Biochemist: Which surface of the target does the binder cover?

Structural biologist: A mostly helical face, with adjoining loops, of ribosome-binding factor A from a Chloroflexota bacterium. The structures and binding effects here are all computed, not measured at the bench.

Biochemist: The target sequence is MATYRRERANSFIKEQITLLMQNVVRDLRVNALTVTEVDLTLDRRIARIYVTSYSGEDVLRDGLEGLESAKGVLRKQLSQLLHWRFTPYLEFHPDRSWEYGAHMDALFEQIAAEENERGGSQDEDTADDRDDQFG

The starting antibody Fv is VH: EVQLVESGGGLVQPGGSLRLSCAASGFDLFRYIIHWVRQAPGKGLEWVASILEILDSTYYADSVKGRFTISADTSKNTAYLQMNSLRAEDTAVYYCARTFLPALAYWGQGTLVTVSS VL: DIQMTQSPSSLSASVGDRVTITCRASQRVSDLPSFAWYQQKPGKAPKLLIYSDDNLFSGVPSRFSGSRSGTDFTLTISSLQPEDFATYYCQQTRAGGPITFGQGTKVEIK

Backbone model:
């Protein structure tokens, strides 16, 4: 019951946010993004919106900056579509699920190789300020 | 492609009832807000009621609350406005409309309801 | 409870004139991001012209434009055409509130 109602809300918000990004937000960086998932918190105070770009990491990062600057307009527009007494705050997150898996596989192989050789390592995945923001 | 067709209007006595239908095509009525908006002869537009089935949400103008009921049958892709305890001031052309974002981009042709003795 | 007041209530203008219609909200509506404009000809349903303050709806001629300044929302027709004879309505929706239309502005071609 709660999962069913939440899935309906997620689906509605995903569709409406996609239309808003295409028709109301005029930032071309935003137009390059695809919404992959919406995850409304159980208390409905936050809608987590996951986005990707098939044009590469730089496009995704620039698009997320565009979304942050448009966050207020997007939330206000969404409030008129939901008609809820409280409109969720919007959080924008990169969807790197396939890249995350490949990165973790490569990291595990690197760790295993270092344990065999006792060689030093570089921790470059946490220094990538763009990748660490995945929520 | 997106079309809305209202029906069910007619002449009715004060205190009577009518049910209006809004048949939708080219989109899934379940997923969009549907509004009823009326226009009395020679007057402006007045919002009446709204439904958003996917969120189980209905809303009514104060002037019709308690007398009108908005509903939908998603298997028929049709919205309804049940109008009870009709009054002369309910005389109007009744439109159904679907949103594009919050704006009302798609309208039916309207159906006339006349409440007169 | 926000009321929308359109100005003027009617006007007459010649083909080619610049026409401006203003819609004013009765209260400051800082939490309301979008107004819309509709055109209605006699015997027809309204047609959407402008959504989200200044976005032109698909198929609407570019001579129509919208703008917003505080509580004032303006529709401009840059060069009036004979087919623009109609009544124009503004509309706003606030968060958690009803849809509100202005009372209408009738535009007559001289």
């Amino acid at each position: 019951m709660a999962t069913y109602r939440r899935e309906r809300a997620n689906s509605f918000i995903k569709e409406q946010i996609t239309l808003l990004m295409q028709n109301v937000v005029r930032d071309l960086r935003v137009n390059a993004l695809t919404v992959t998932e919406v995850d409304l918190t159980l208390d409905r105070r936050i809608a987590r919106i996951y986005v990707t770009s098939y044009s590469g990491e730089d496009v995704l990062r620039d698009g997320l900056e565009g979304l942050e600057s448009a966050k207020g307009v997007l939330r206000k527009q969404l409030s008129q579509l939901l008609h809820w007494r409280f409109t969720p705050y919007l959080e924008f997150h990169p969807d790197r699920s396939w890249e995350y898996g490949a990165h973790m596989d490569a990291l595990f192989e690197q760790i295993a190789a270092e344990e065999n050789e006792r060689g030093g390592s570089q921790d470059e995945d946490t220094a990538d300020d763009r990748d660490d923001q995945f929520g | 492609e997106v079309q809305l067709v209202e029906s069910g209007g007619g002449l009715v006595q004060p205190g009577g009832s009518l049910r209006l239908s809004c048949a939708a095509s080219g989109f899934d009525l379940f997923r969009y807000i549907i509004h009823w908006v009326r226009q009395a002869p020679g007057k402006g537009l007045e919002w009446v009621a709204s439904i958003l089935e996917i969120l189980d949400s209905t809303y009514y103008a104060d002037s019709v609350k308690g007398r009108f009921t908005i509903s939908a049958d998603t298997s028929k892709n049709t919205a309804y406005l049940q109008m009870n305890s009709l009054r002369a001031e309910d005389t109007a052309v009744y439109y159904c409309a679907r949103t594009f974002l919050p704006a009302l981009a798609y309208w039916g042709q309207g159906t006339l309801v006349t409440v007169s003795s | 409870d926000i009321q929308m007041t359109q100005s003027p209530s009617s006007l007459s203008a010649s083909v080619g004139d610049r026409v401006t219609i203003t819609c004013r909200a009765s209260q400051r509506v800082s939490d309301l991001p979008s107004f819309a404009w509709y055109q209605q000809k006699p015997g027809k349903a309204p047609k959407l012209l402008i959504y989200s303050d200044d976005n032109l709806f698909s198929g609407v001629p570019s001579r129509f434009s919208g703008s917003r300044s505080g509580t004032d929302f303006t529709l401009t027709i840059s060069s009036l055409q004979p087919e623009d004879f109609a009544t124009y309505y503004c509309q706003q929706t606030r968060a958690g509130g009803p849809i509100t239309f202005g009372q209408g502005t009738k535009v007559e071609i001289k």

Structural biologist: H: and L: mark its heavy and light chains, each numbered sequentially. Unprefixed residues belong to the target.

Biochemist: True or false: H:Ile33Leu with H:Leu101Gly strengthens binding.

Structural biologist: False; predicted binding is far weaker. H:Ile33 in CDR-H1 rests against Leu81, and H:Leu101 in CDR-H3 against Leu19 and Leu20. The candidate has no reliable placement. Glycine probably leaves that hydrophobic patch uncovered, though either mutation could be responsible.

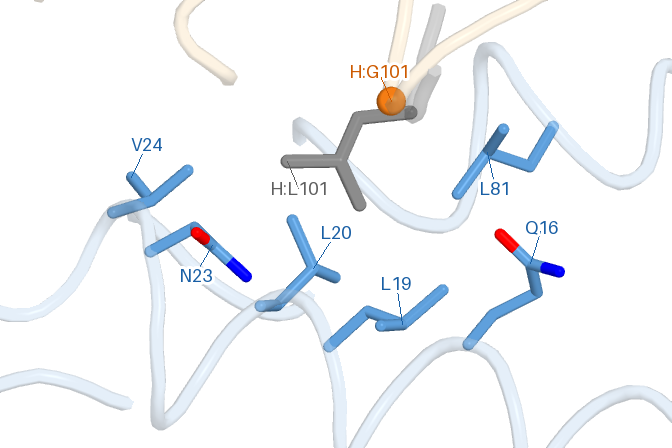
H:Leu101Gly overlaid near Leu19 and Leu20, with the old side chain gray, the new residue orange and target residues blue. Throughout, dashed lines are the polar contacts of just the one model drawn; the discussion ignores those that don't recur across predictions.

Biochemist: Is H:Glu53Met with H:Ile54Gln favourable?

Structural biologist: No, strongly unfavourable in the prediction. In CDR-H2, H:Glu53 only grazes Arg8, while H:Ile54 lies against Arg8 and Phe12. No convincing complex emerges. A polar amide may suit Phe12 poorly, and methionine removes a negative charge near Arg8.

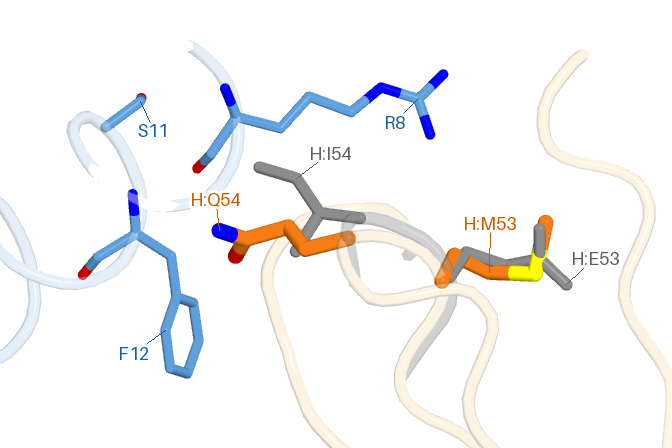
H:Glu53Met and H:Ile54Gln overlaid near Arg8 and Phe12.

Biochemist: What affinity change is expected for L:Asp31Tyr with L:Tyr51Leu?

Structural biologist: A large predicted decrease. L:Asp31 in CDR-L1 brushes Lys76. The framework residue L:Tyr51 packs against Asn23 and hydrogen-bonds to its backbone, a bond leucine's side chain cannot make. That loss may matter, but the candidate's position is too uncertain to tell.

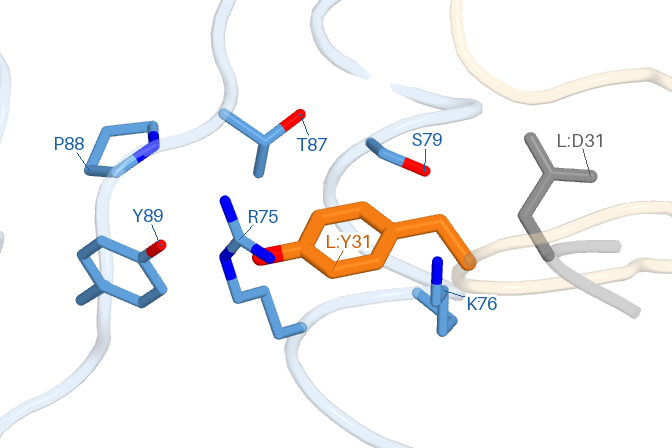
L:Asp31Tyr overlaid near Arg75, Lys76 and Ser79.

Biochemist: What's the binding outcome of H:Ile54Leu with L:Tyr51Leu?

Structural biologist: A steep predicted reduction, with no trustworthy pose. Leucine keeps H:54 hydrophobic but branches differently, which could alter the fit against Arg8 and Phe12. Suspicion also falls on L:Tyr51Leu, shared with the previous candidate.

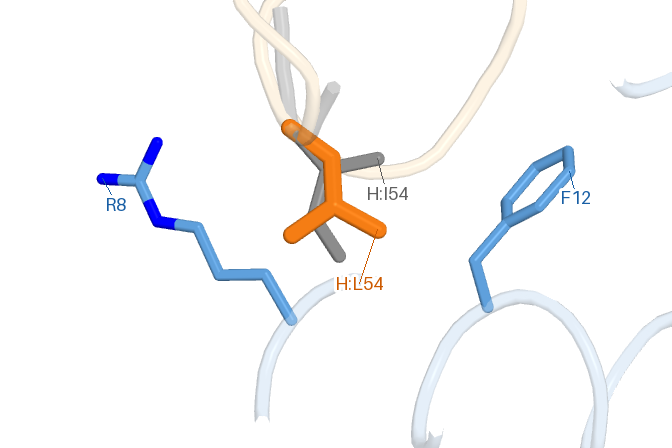
H:Ile54Leu overlaid beside Arg8 and Phe12.

Biochemist: True or false: H:Leu52Gly strengthens binding.

Structural biologist: False; modelled binding gets much weaker. H:Leu52 in CDR-H2 presses on Phe12, and this mutation alone leaves the binder without a settled position. Glycine presumably opens a cavity beside the ring and may loosen the loop.

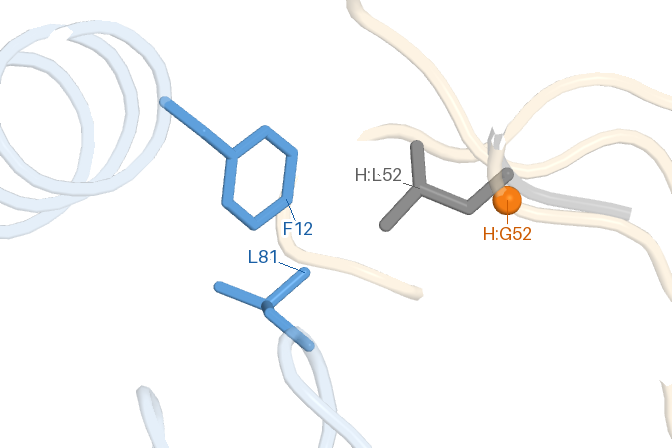
H:Leu52Gly overlaid near Phe12 and Leu81.

Biochemist: Would H:Ile33Tyr with L:Tyr51Arg be favourable?

Structural biologist: No, it is predicted to be very unfavourable. Tyrosine may crowd Leu81 where isoleucine fits, and arginine replaces the ring against Asn23 with a flexible, charged chain. Without a dependable structure, neither explanation is firm.

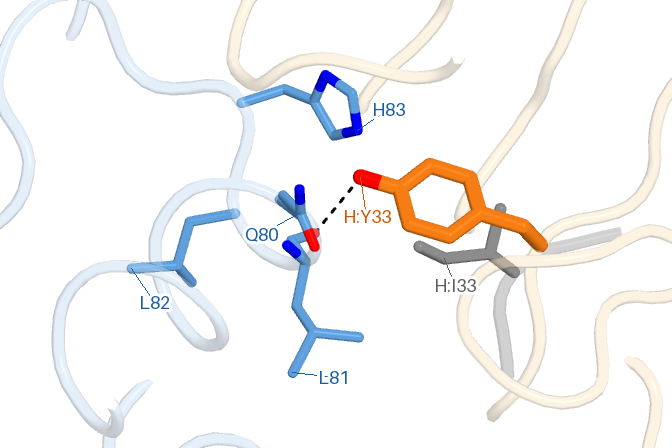
H:Ile33Tyr near Gln80, Leu81 and His83.

Biochemist: What is the expected affinity change for H:Leu55Phe with H:Asp56Gly?

Structural biologist: A sharp computed decrease. In CDR-H2, H:Leu55 nestles against Ala9, Phe12 and Trp84, while H:Asp56 has no steady partner. The candidate cannot be placed convincingly. Phenylalanine might be too bulky, or glycine might unsettle the loop.

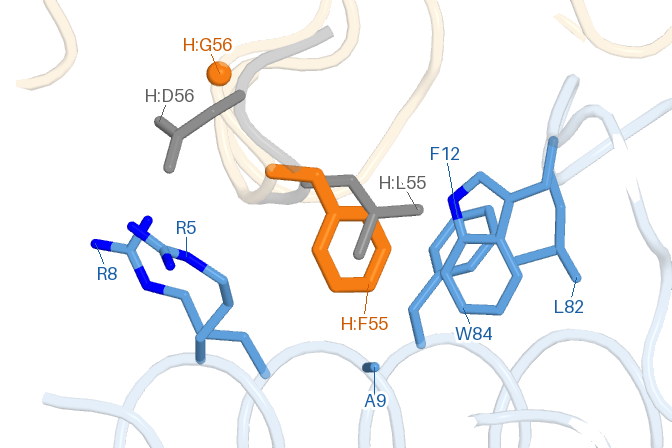
H:Leu55Phe and H:Asp56Gly overlaid near Arg5, Ala9, Phe12 and Trp84.

Biochemist: What happens to binding with H:Phe100Leu and L:Tyr51Gln?

Structural biologist: A large predicted reduction. H:Phe100 in CDR-H3 and L:Tyr51 both lean on Asn23, and no clear pose survives their replacement. Removing both rings probably costs broad packing surfaces. The starting design remains the incumbent.

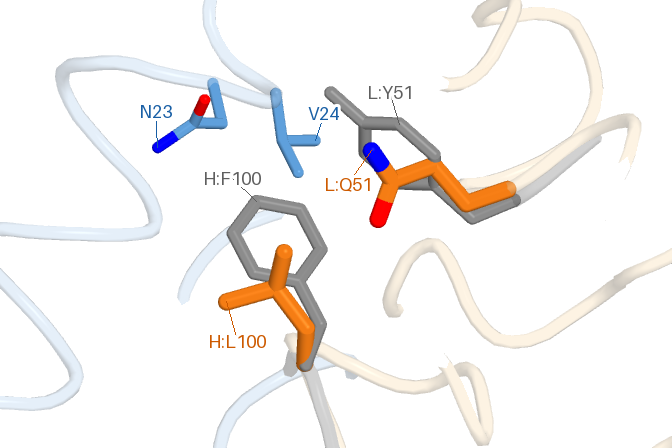
H:Phe100Leu and L:Tyr51Gln overlaid near Asn23 and Val24.

Biochemist: True or false: L:Asn55Phe strengthens binding.

Structural biologist: True, predicted binding improves. L:Asn55 in CDR-L2 hydrogen-bonds to Arg26; phenylalanine instead packs against Arg26 and Val24, and L:Tyr51 gains contact with Val24 too. Covering valine and arginine's long side chain seems worth more than the hydrogen bond. This becomes the incumbent.

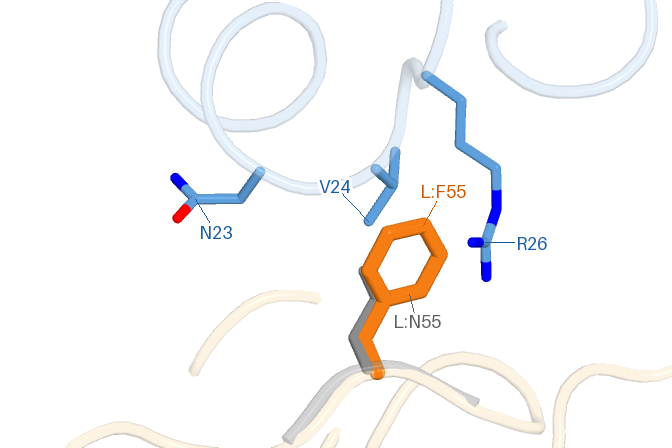
L:Asn55Phe beside Val24 and Arg26.

Biochemist: Is adding L:Leu32Met and L:Pro33Ser favourable?

Structural biologist: Yes, favourable in the prediction. In the incumbent, both CDR-L1 residues only skim Lys76, with the proline also grazing Gln80. Now L:Met32 packs along Lys76 and makes a backbone hydrogen bond to Gln80, while L:Ser33 makes one to Lys76. Replacing proline frees a backbone NH and may let the loop settle closer, though the credit belongs to the pair. Both carry forward.

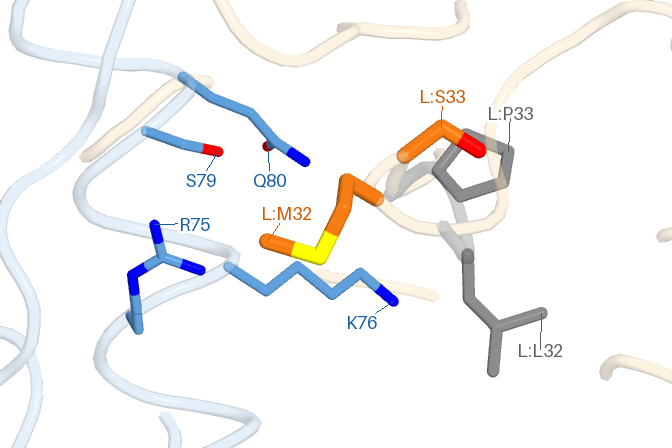
L:Leu32Met and L:Pro33Ser near Lys76 and Gln80.

Biochemist: What affinity change is expected from H:Arg31Leu with L:Tyr51Trp?

Structural biologist: A large modelled decrease. H:Arg31 in CDR-H1 hydrogen-bonds to Ser11 and forms a salt bridge with Glu15; leucine loses both and merely brushes Phe12 and Gln16. Tryptophan still covers Asn23 and Val24 but lacks tyrosine's backbone bond. H:Leu101 gains contact with Asn23, apparently too little to offset the polar losses.

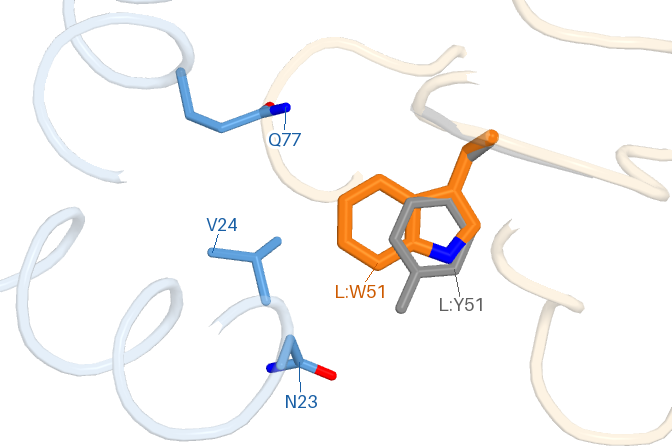
L:Tyr51Trp beside Asn23 and Val24, with the earlier binder overlaid.

Biochemist: What's the binding outcome of L:Phe55Glu with L:Gly97Asp?

Structural biologist: A severe predicted reduction, with no credible placement. Glutamate might pair with Arg26, but it sacrifices the ring against Val24. L:Gly97 in CDR-L3 skims Ser79, Gln80 and His83, where aspartate may not fit. The incumbent stands.

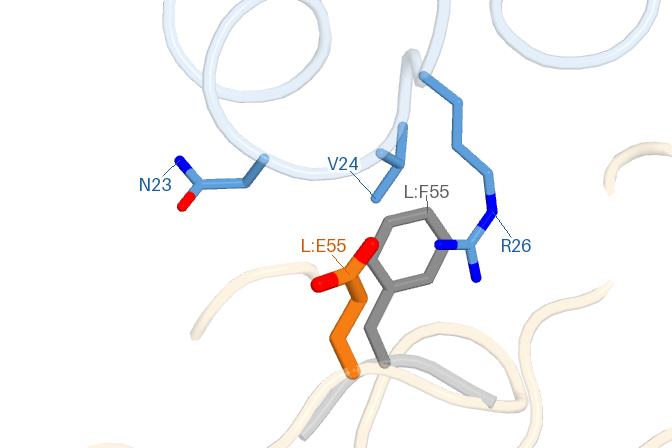
L:Phe55Glu overlaid near Val24 and Arg26.

Biochemist: True or false: L:Ala95Pro strengthens binding.

Structural biologist: False; predicted binding is essentially unchanged. Alanine in CDR-L3 lightly touches Ser79 and Gln80, whereas proline packs against Ser79. L:Ser34 gains a hydrogen bond to Gln77, and L:Gly96 a backbone one to His83. Why these bring no benefit is unclear, and the mutation is not kept.

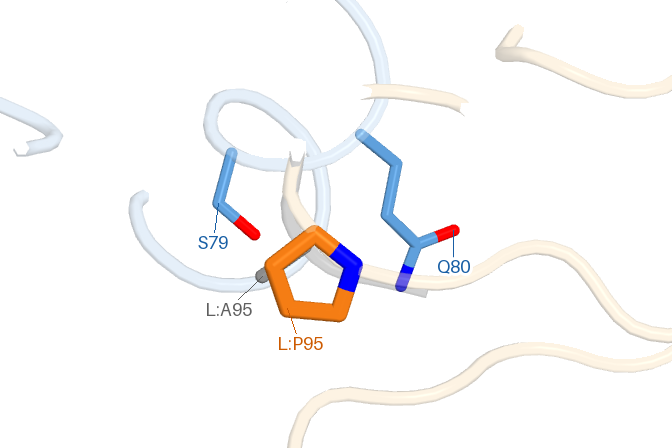
L:Ala95Pro beside Ser79 and Gln80.

Biochemist: Is H:Thr99Ser together with L:Ala95Pro favourable?

Structural biologist: Yes, the prediction is favourable, and both are kept. Neither threonine nor serine at H:99 in CDR-H3 steadily touches the target, and this time the proline, like alanine, only grazes Ser79 and Gln80. H:Pro102 gains packing against Gln77, and the L:Gly96 bond to His83 reappears. Since proline alone is neutral, serine seems to tip the balance, perhaps by adjusting its loop, though it may need the proline.

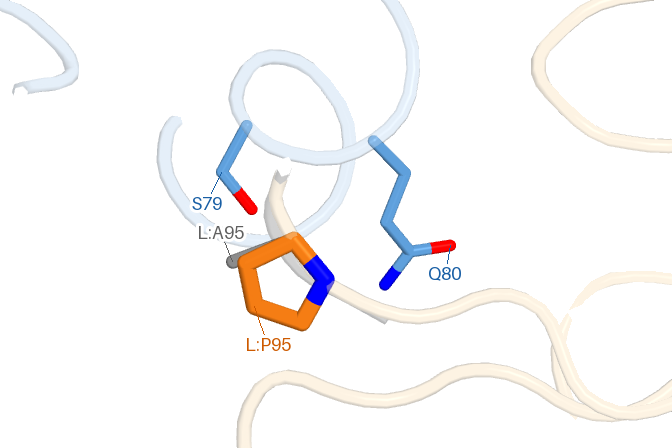
L:Ala95Pro near Ser79 and Gln80 in the candidate also carrying H:Thr99Ser.

Biochemist: Which design comes out best overall?

Structural biologist: That one, combining H:Thr99Ser, L:Leu32Met, L:Pro33Ser, L:Asn55Phe and L:Ala95Pro. Its interface is confidently modelled, and its predicted binding is far better than the starting design's.

Its sequence is VH: EVQLVESGGGLVQPGGSLRLSCAASGFDLFRYIIHWVRQAPGKGLEWVASILEILDSTYYADSVKGRFTISADTSKNTAYLQMNSLRAEDTAVYYCARSFLPALAYWGQGTLVTVSS VL: DIQMTQSPSSLSASVGDRVTITCRASQRVSDMSSFAWYQQKPGKAPKLLIYSDDFLFSGVPSRFSGSRSGTDFTLTISSLQPEDFATYYCQQTRPGGPITFGQGTKVEIK

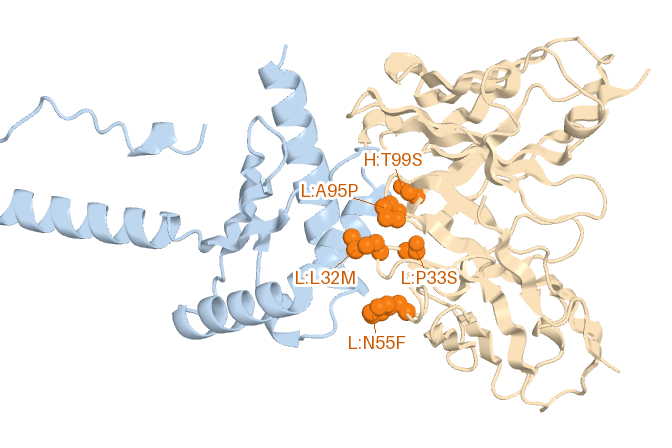
The final complex, with the target pale blue, the binder pale orange and side chains differing from the start as orange spheres.

Biochemist: So what does this target want from a binder?

Structural biologist: The predictions favour aliphatic side chains at H:52, H:54 and H:55 around Phe12, at H:33 against Leu81, and at H:101 over Leu19 and Leu20. They favour aromatic rings at H:100, L:51 and L:55 across Asn23, Val24 and Arg26, with tyrosine at L:51 supplying a hydrogen bond. Arginine at H:31 complements Glu15, and methionine and serine at L:32 and L:33 accompany backbone bonds to Gln80 and Lys76. Serine at H:99 with proline at L:95 also appears helpful.

They argue most directly against glycine at H:52. Stripping H:101, replacing H:33, H:54 or L:Tyr51, removing the H:31 charge, enlarging H:55 and putting acids at L:55 and L:97 also look risky, although that evidence comes entirely from paired mutations.